A leucine on one of the target's helices lay in the middle of this site, with loops from both antibody chains gathered around it. The target was a putative MBF1-like transcription factor from the Terrabacteria group, and the binder was an antibody Fv.

Target sequence: MKIYWYNGSKNIIGTRVKKARKMSKPTLTQENLAAKLDLMNIKLDRIALSRIESGDRFVSDYEVVALAKALGVSLDWLLLGK

Starting design: VH: QVQLQESGPGLVKPSETLSLTCTVSGFSVNSHAWHWVRQAPGKGLEWLGVILGSNFQKYNTPFTSRLTISVDTSKNQFSLKLSSVTAADTAVYYCARLYFQRLDHWGQGTLVTVSS VL: EIVLTQSPDFQSVTPKEKVTITCRASQSIGDNLHWYQQKPDQSPKLLIKHASTLQSGIPSRFSGSGSGTDFTLTINSLEAEDAATYYCQQLDFGTLTFGQGTKLEIK

Every structure and outcome here reflects a computational prediction of the interface, not a laboratory measurement. Residues are numbered sequentially along each chain, without an antibody numbering scheme.

That leucine, target L39, touched heavy-chain A33, L52, F56 and L98. Beside it, target D38 formed hydrogen bonds with heavy-chain F100 and Q101, while the light chain met target M40 and the loop carrying N41 and K43. Each mutant was compared with the parent, meaning the best design up to that point.

With light-chain F93->S, the binder was predicted to bind far less tightly. The phenylalanine, in CDR-L3, had rested against target M40 and N41 and hydrogen-bonded to N41 through its backbone. The mutant could not be placed reliably, but a small polar serine probably left too little to cover the methionine.

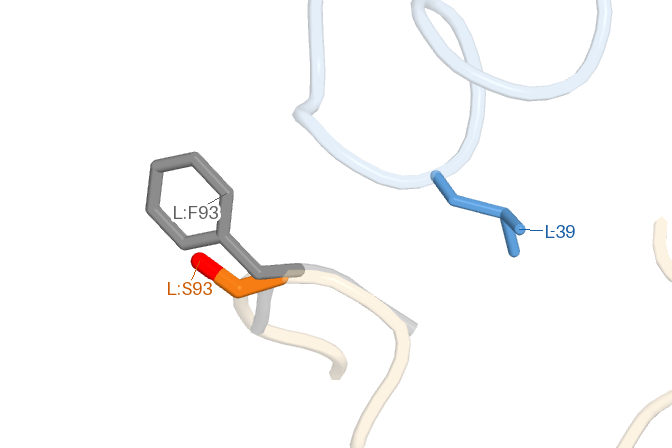
Light-chain F93->S near target L39, with the parent laid onto the new pose, the old side chain in gray, the new one in orange and the target residue in blue. The close-ups each come from a single predicted structure, whose polar contacts are dashed; only those that persist from model to model count as bonds in the text.

With heavy-chain F56->H, the modelled grip was worse. This CDR-H2 ring had leaned on target L39, and the mutant's own contacts were uncertain. Histidine is smaller and more polar, which may make it a poorer partner for leucine.

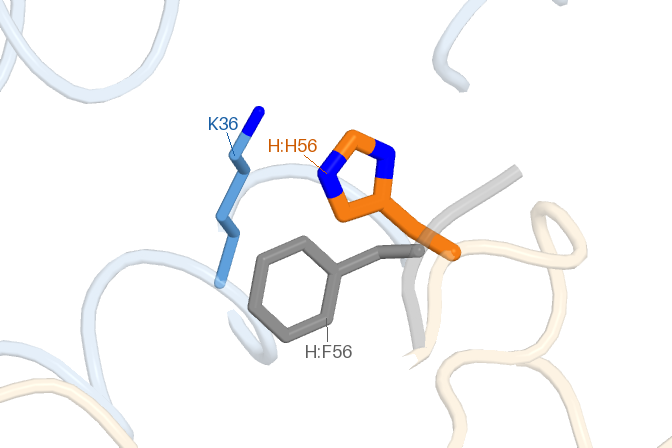
Heavy-chain F56->H near target K36, with the parent overlaid on the new pose.

When light-chain N32->H was introduced, predicted binding weakened. The CDR-L1 asparagine had only grazed target K43, and no dependable pose emerged for the mutant, so the contacts left the loss unexplained.

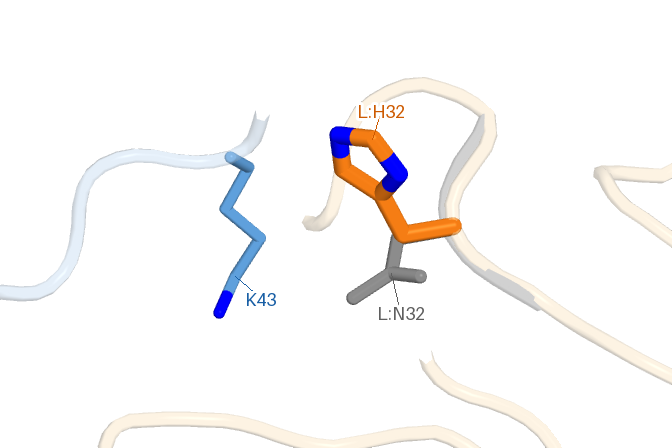
Light-chain N32->H beside target K43, with the parent overlaid on the new pose.

With heavy-chain Q101->T, the binder was expected to bind much less tightly. From CDR-H3, the glutamine had hydrogen-bonded to target D38 through both its backbone and its side chain. The mutant's placement was uncertain, and the short, branched threonine probably could not reproduce that network.

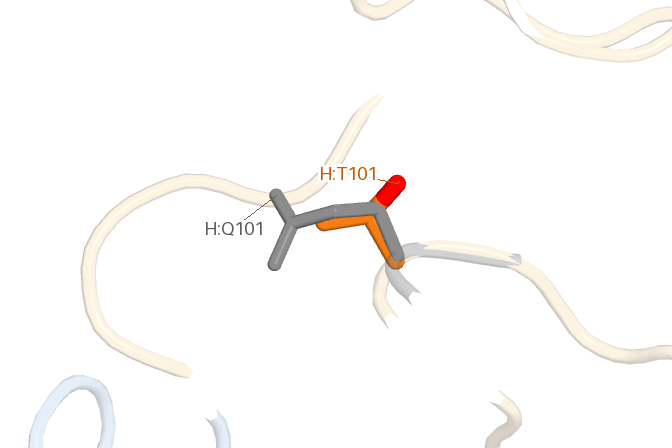
Heavy-chain Q101->T, with the parent overlaid on the new pose and no target residue close enough to draw.

With heavy-chain N30->T, the computed grip was about the same, and the parent was kept. A backbone hydrogen bond from this CDR-H1 position to target N32 gave way to a glancing touch, suggesting that the bond contributed little.

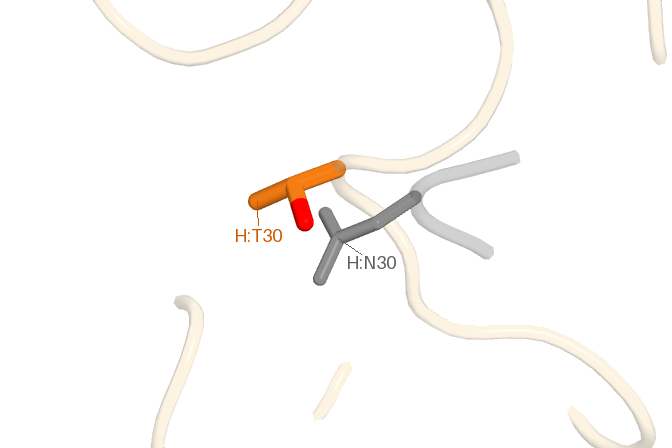
Heavy-chain N30->T, with no target residue close enough to draw.

Introducing heavy-chain Q101->K greatly weakened predicted binding. A lysine near target D38 might seem attractive, but no reliable arrangement replaced the glutamine's hydrogen bonds. An amide can both donate and accept, whereas lysine only donates. Taken with threonine, this suggested that hydrogen-bond geometry mattered more here than charge.

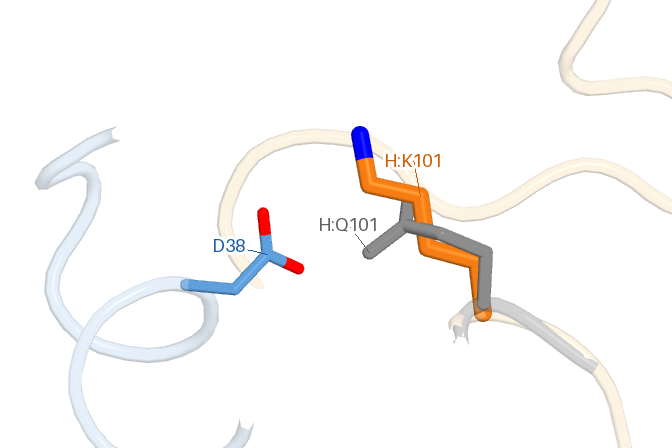
Heavy-chain Q101->K beside target D38, with the parent overlaid on the new pose.

With heavy-chain V50->A, the binder was predicted to hold far less tightly. The CDR-H2 valine had merely brushed target L39, too faint a contact to explain why the mutant lacked a clear pose. It may have supported the neighboring side chains around that leucine.

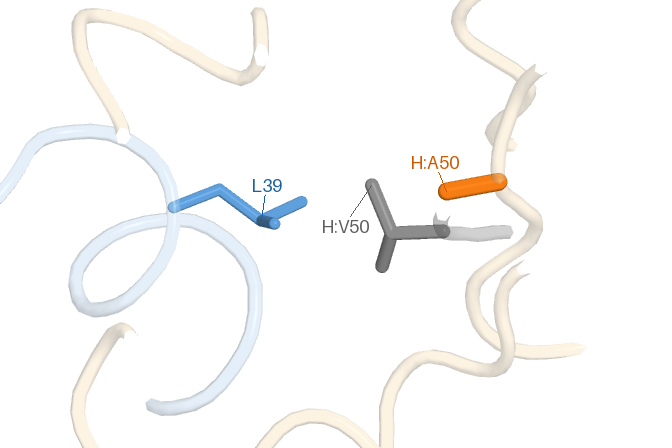
Heavy-chain V50->A beside target L39.

With heavy-chain Y99->W, the modelled grip was far worse. This CDR-H3 tyrosine had made only marginal contact with target D38, and the mutant's position was unresolved. The larger ring might have disturbed the loop, though the contacts did not establish that.

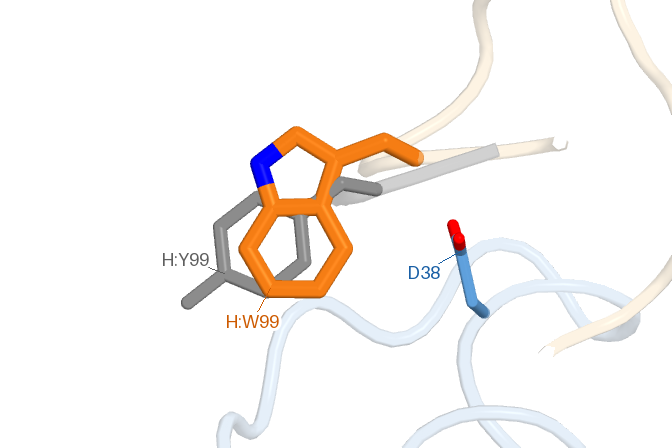
Heavy-chain Y99->W near target D38.

When heavy-chain F27->Y was introduced, predicted binding was essentially unchanged, and the change was not retained. Neither ring at this CDR-H1 position touched the target consistently, so the added hydroxyl presumably had nothing to engage.

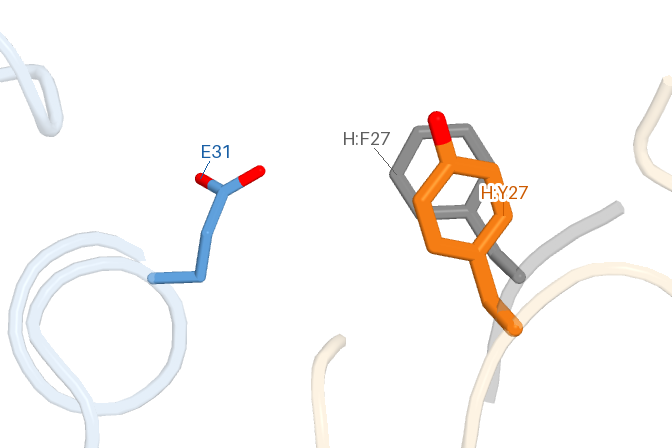
Heavy-chain F27->Y, shown with target E31.

With heavy-chain F56->M, the binder was expected to bind far less tightly. The ring's contact with target L39 was replaced by no trustworthy pose. Methionine is hydrophobic but flexible, and it fared worse than histidine, hinting that a flat, rigid shape mattered as well as greasiness.

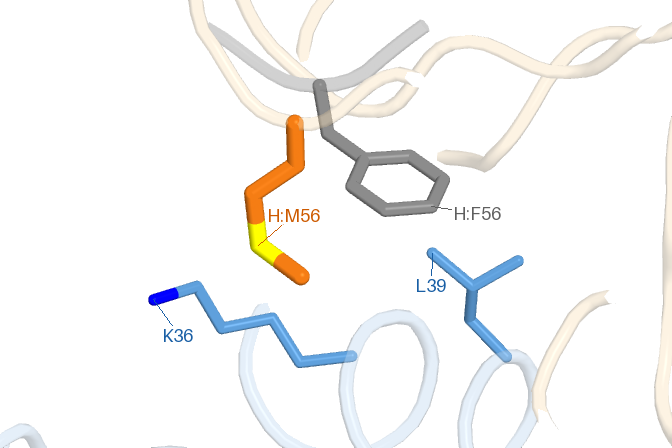
Heavy-chain F56->M with target K36 and L39.

With light-chain F93->L, the computed grip was better, and this mutant became the parent. Leucine preserved the packing against target M40 and N41 and the backbone bond to N41, while heavy-chain H32 lost its hydrogen bond to target E31. Those contacts did not explain the gain, although a compact hydrophobic side chain may simply have fitted more comfortably.

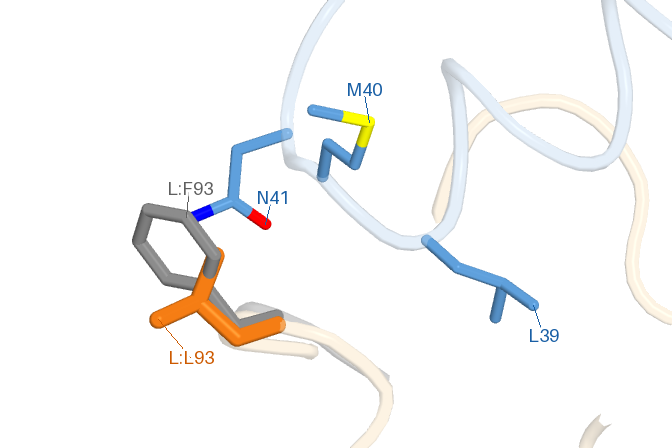
Light-chain F93->L with target L39, M40 and N41.

Putting light-chain L93->P into this new parent sharply weakened predicted binding. Leucine had offered target N41 both packing and a backbone hydrogen bond, and the mutant had no convincing pose. Proline lacks a backbone NH and restricts loop shape, either of which could have disrupted that bond.

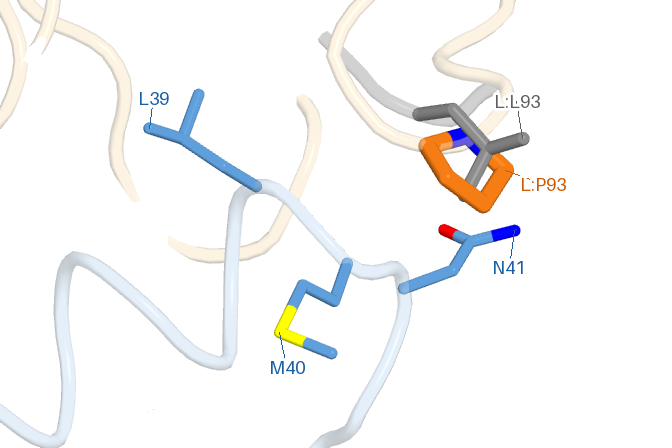
Light-chain L93->P with target L39, M40 and N41.

With heavy-chain L98->Y, the binder was predicted to bind about as tightly, so the parent stayed. In that parent, the CDR-H3 leucine only skimmed target D38 and L39. Tyrosine packed against both and hydrogen-bonded to their backbones and to the D38 side chain, but the binder shifted. Heavy-chain S28 and V50 gained packing against target P26 and L39, respectively, while heavy-chain A33 left target L39 and heavy-chain L52 left target A35. The backbone bond from heavy-chain N30 moved from target N32 to K36. Gains and losses apparently cancelled, which is why new bonds should be weighed against the whole interface.

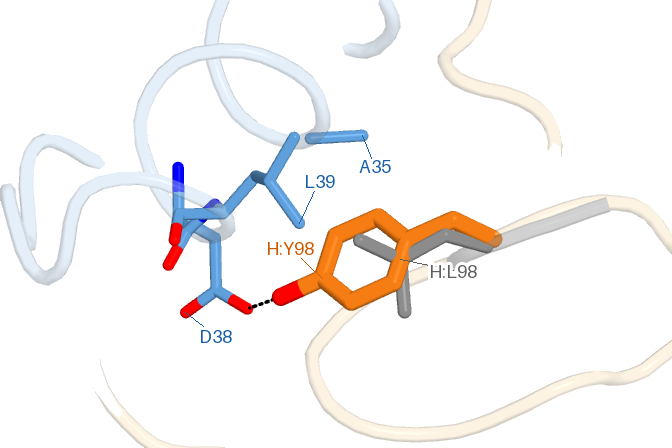
Heavy-chain L98->Y with target A35, D38 and L39, with the parent overlaid on the new pose.

With heavy-chain F100->L, the modelled grip was far better, and the change was carried forward alongside light-chain L93. This CDR-H3 position kept its backbone bond to target D38 and its packing against K43 and D45, but let go of L44. Meanwhile, heavy-chain L98 settled against target D38. A smaller side chain may have allowed the loop to seat more closely.

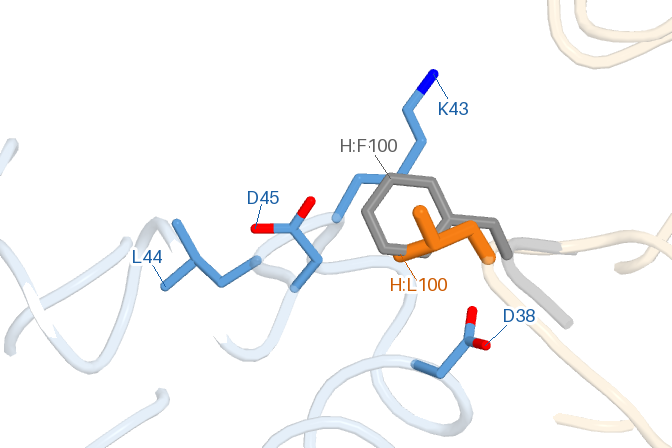
Heavy-chain F100->L with target D38, K43, L44 and D45.

When heavy-chain L98->V entered that parent, predicted binding fell steeply. Leucine had lain against target D38, whereas the mutant could not be positioned with confidence. Valine is shorter and branches nearer the backbone, so it probably could not fill the same space.

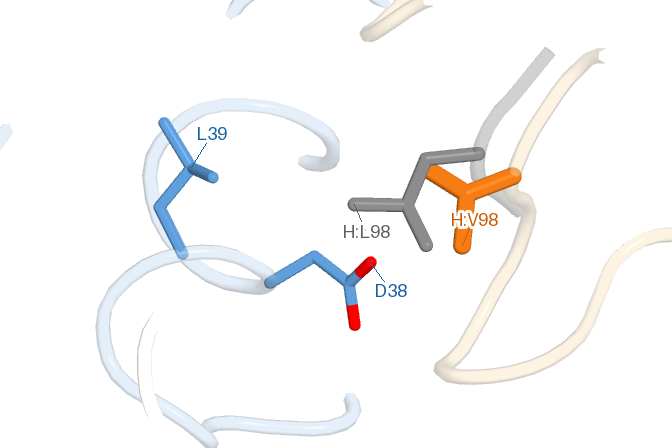
Heavy-chain L98->V with target D38 and L39.

With heavy-chain L98->D, the binder was expected to bind much less tightly. Again, the packing against target D38 gave way to an uncertain pose. A short acidic side chain would plausibly repel that aspartate and offer little to the nonpolar L39 beside it.

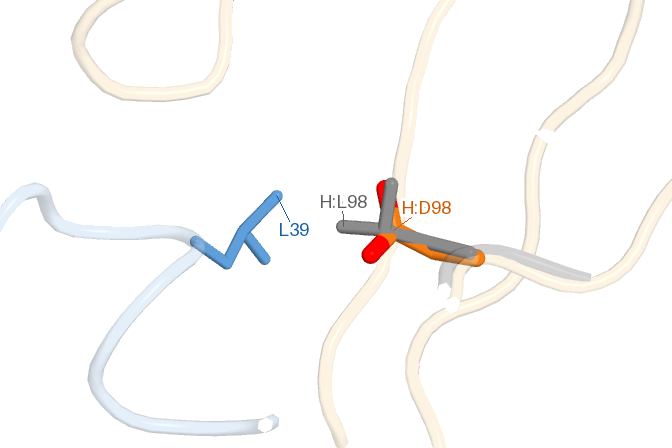
Heavy-chain L98->D near target L39, with the parent overlaid on the new pose.

With heavy-chain S31->D, the computed grip improved, making this mutant the parent. The CDR-H1 serine had lightly touched target E31, N32 and A35. Aspartate hydrogen-bonded to target T29 and packed against T29 and E31. Elsewhere, heavy-chain L98 gained packing against target L39, and light-chain N32 lost a hydrogen bond it had made to target K43 in the preceding parent. A carboxylate is a good acceptor for threonine, which may have outweighed having a glutamate nearby.

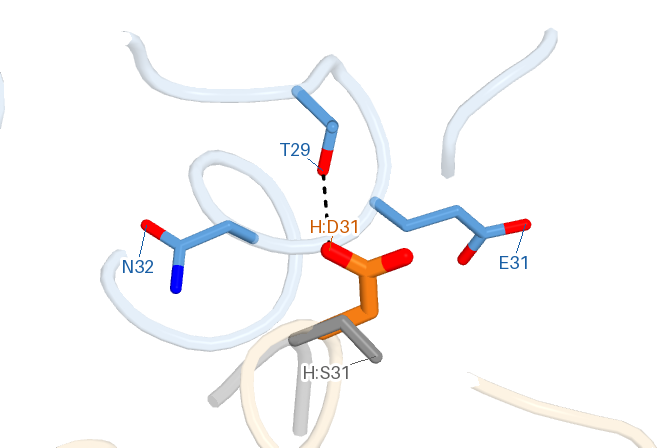
Heavy-chain S31->D with target T29, E31 and N32.

When light-chain L93->P was introduced into the updated parent, predicted binding was greatly weakened. Proline still lay against target M40 and N41, but the backbone bond to N41 disappeared, as did the bond from light-chain D92. Target N41 gained a backbone bond from light-chain L91 and packing from heavy-chain Q101, apparently without compensating. This supported the idea that the original bonding around N41 mattered.

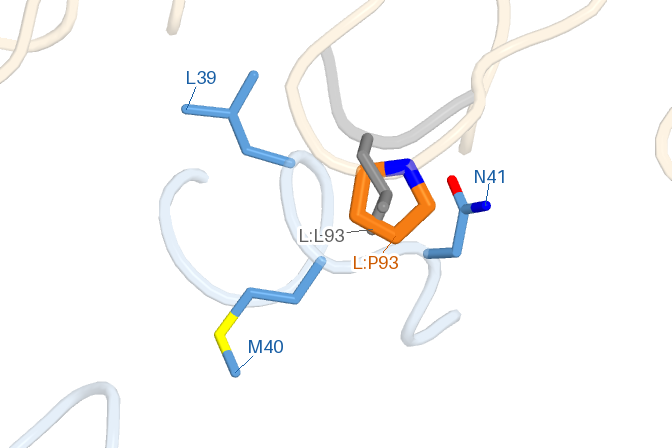
Light-chain L93->P in the updated parent, with target L39, M40 and N41.

The best design combined light-chain F93->L with heavy-chain F100->L/S31->D. It was predicted to bind far better than the starting design, and its interface was modelled with confidence.

Final design: VH: QVQLQESGPGLVKPSETLSLTCTVSGFSVNDHAWHWVRQAPGKGLEWLGVILGSNFQKYNTPFTSRLTISVDTSKNQFSLKLSSVTAADTAVYYCARLYLQRLDHWGQGTLVTVSS VL: EIVLTQSPDFQSVTPKEKVTITCRASQSIGDNLHWYQQKPDQSPKLLIKHASTLQSGIPSRFSGSGSGTDFTLTINSLEAEDAATYYCQQLDLGTLTFGQGTKLEIK

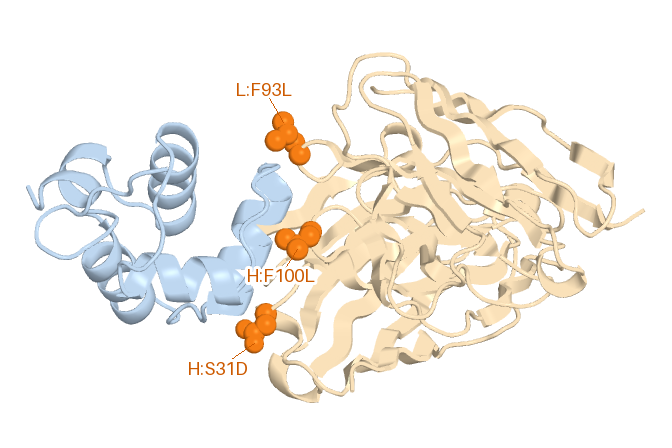
The whole final complex, with the target in pale blue, the binder in pale orange and the side chains that differ from the start as orange spheres.

Overall, the predictions favored a hydrophobic enclosure for target L39, built from heavy-chain A33, L52, F56 and L98 with V50 close by. Heavy-chain position 56 did best with a phenyl ring, and position 98 needed reach, accepting leucine or tyrosine. At target D38, they favored heavy-chain Q101 for its hydrogen bonds, next to leucine at heavy-chain position 100. Target M40 and N41 were best served by light-chain L93, with its backbone free to bond and D92 alongside. At the edges, heavy-chain D31 met target T29, and light-chain D31 kept a salt bridge to target K43.

In the light chain, the predictions disfavored serine or proline at 93 and histidine at 32. In the heavy chain, they disfavored trimming V50 to alanine, histidine or methionine at 56, short or acidic side chains at 98, tryptophan at 99, and threonine or lysine at 101.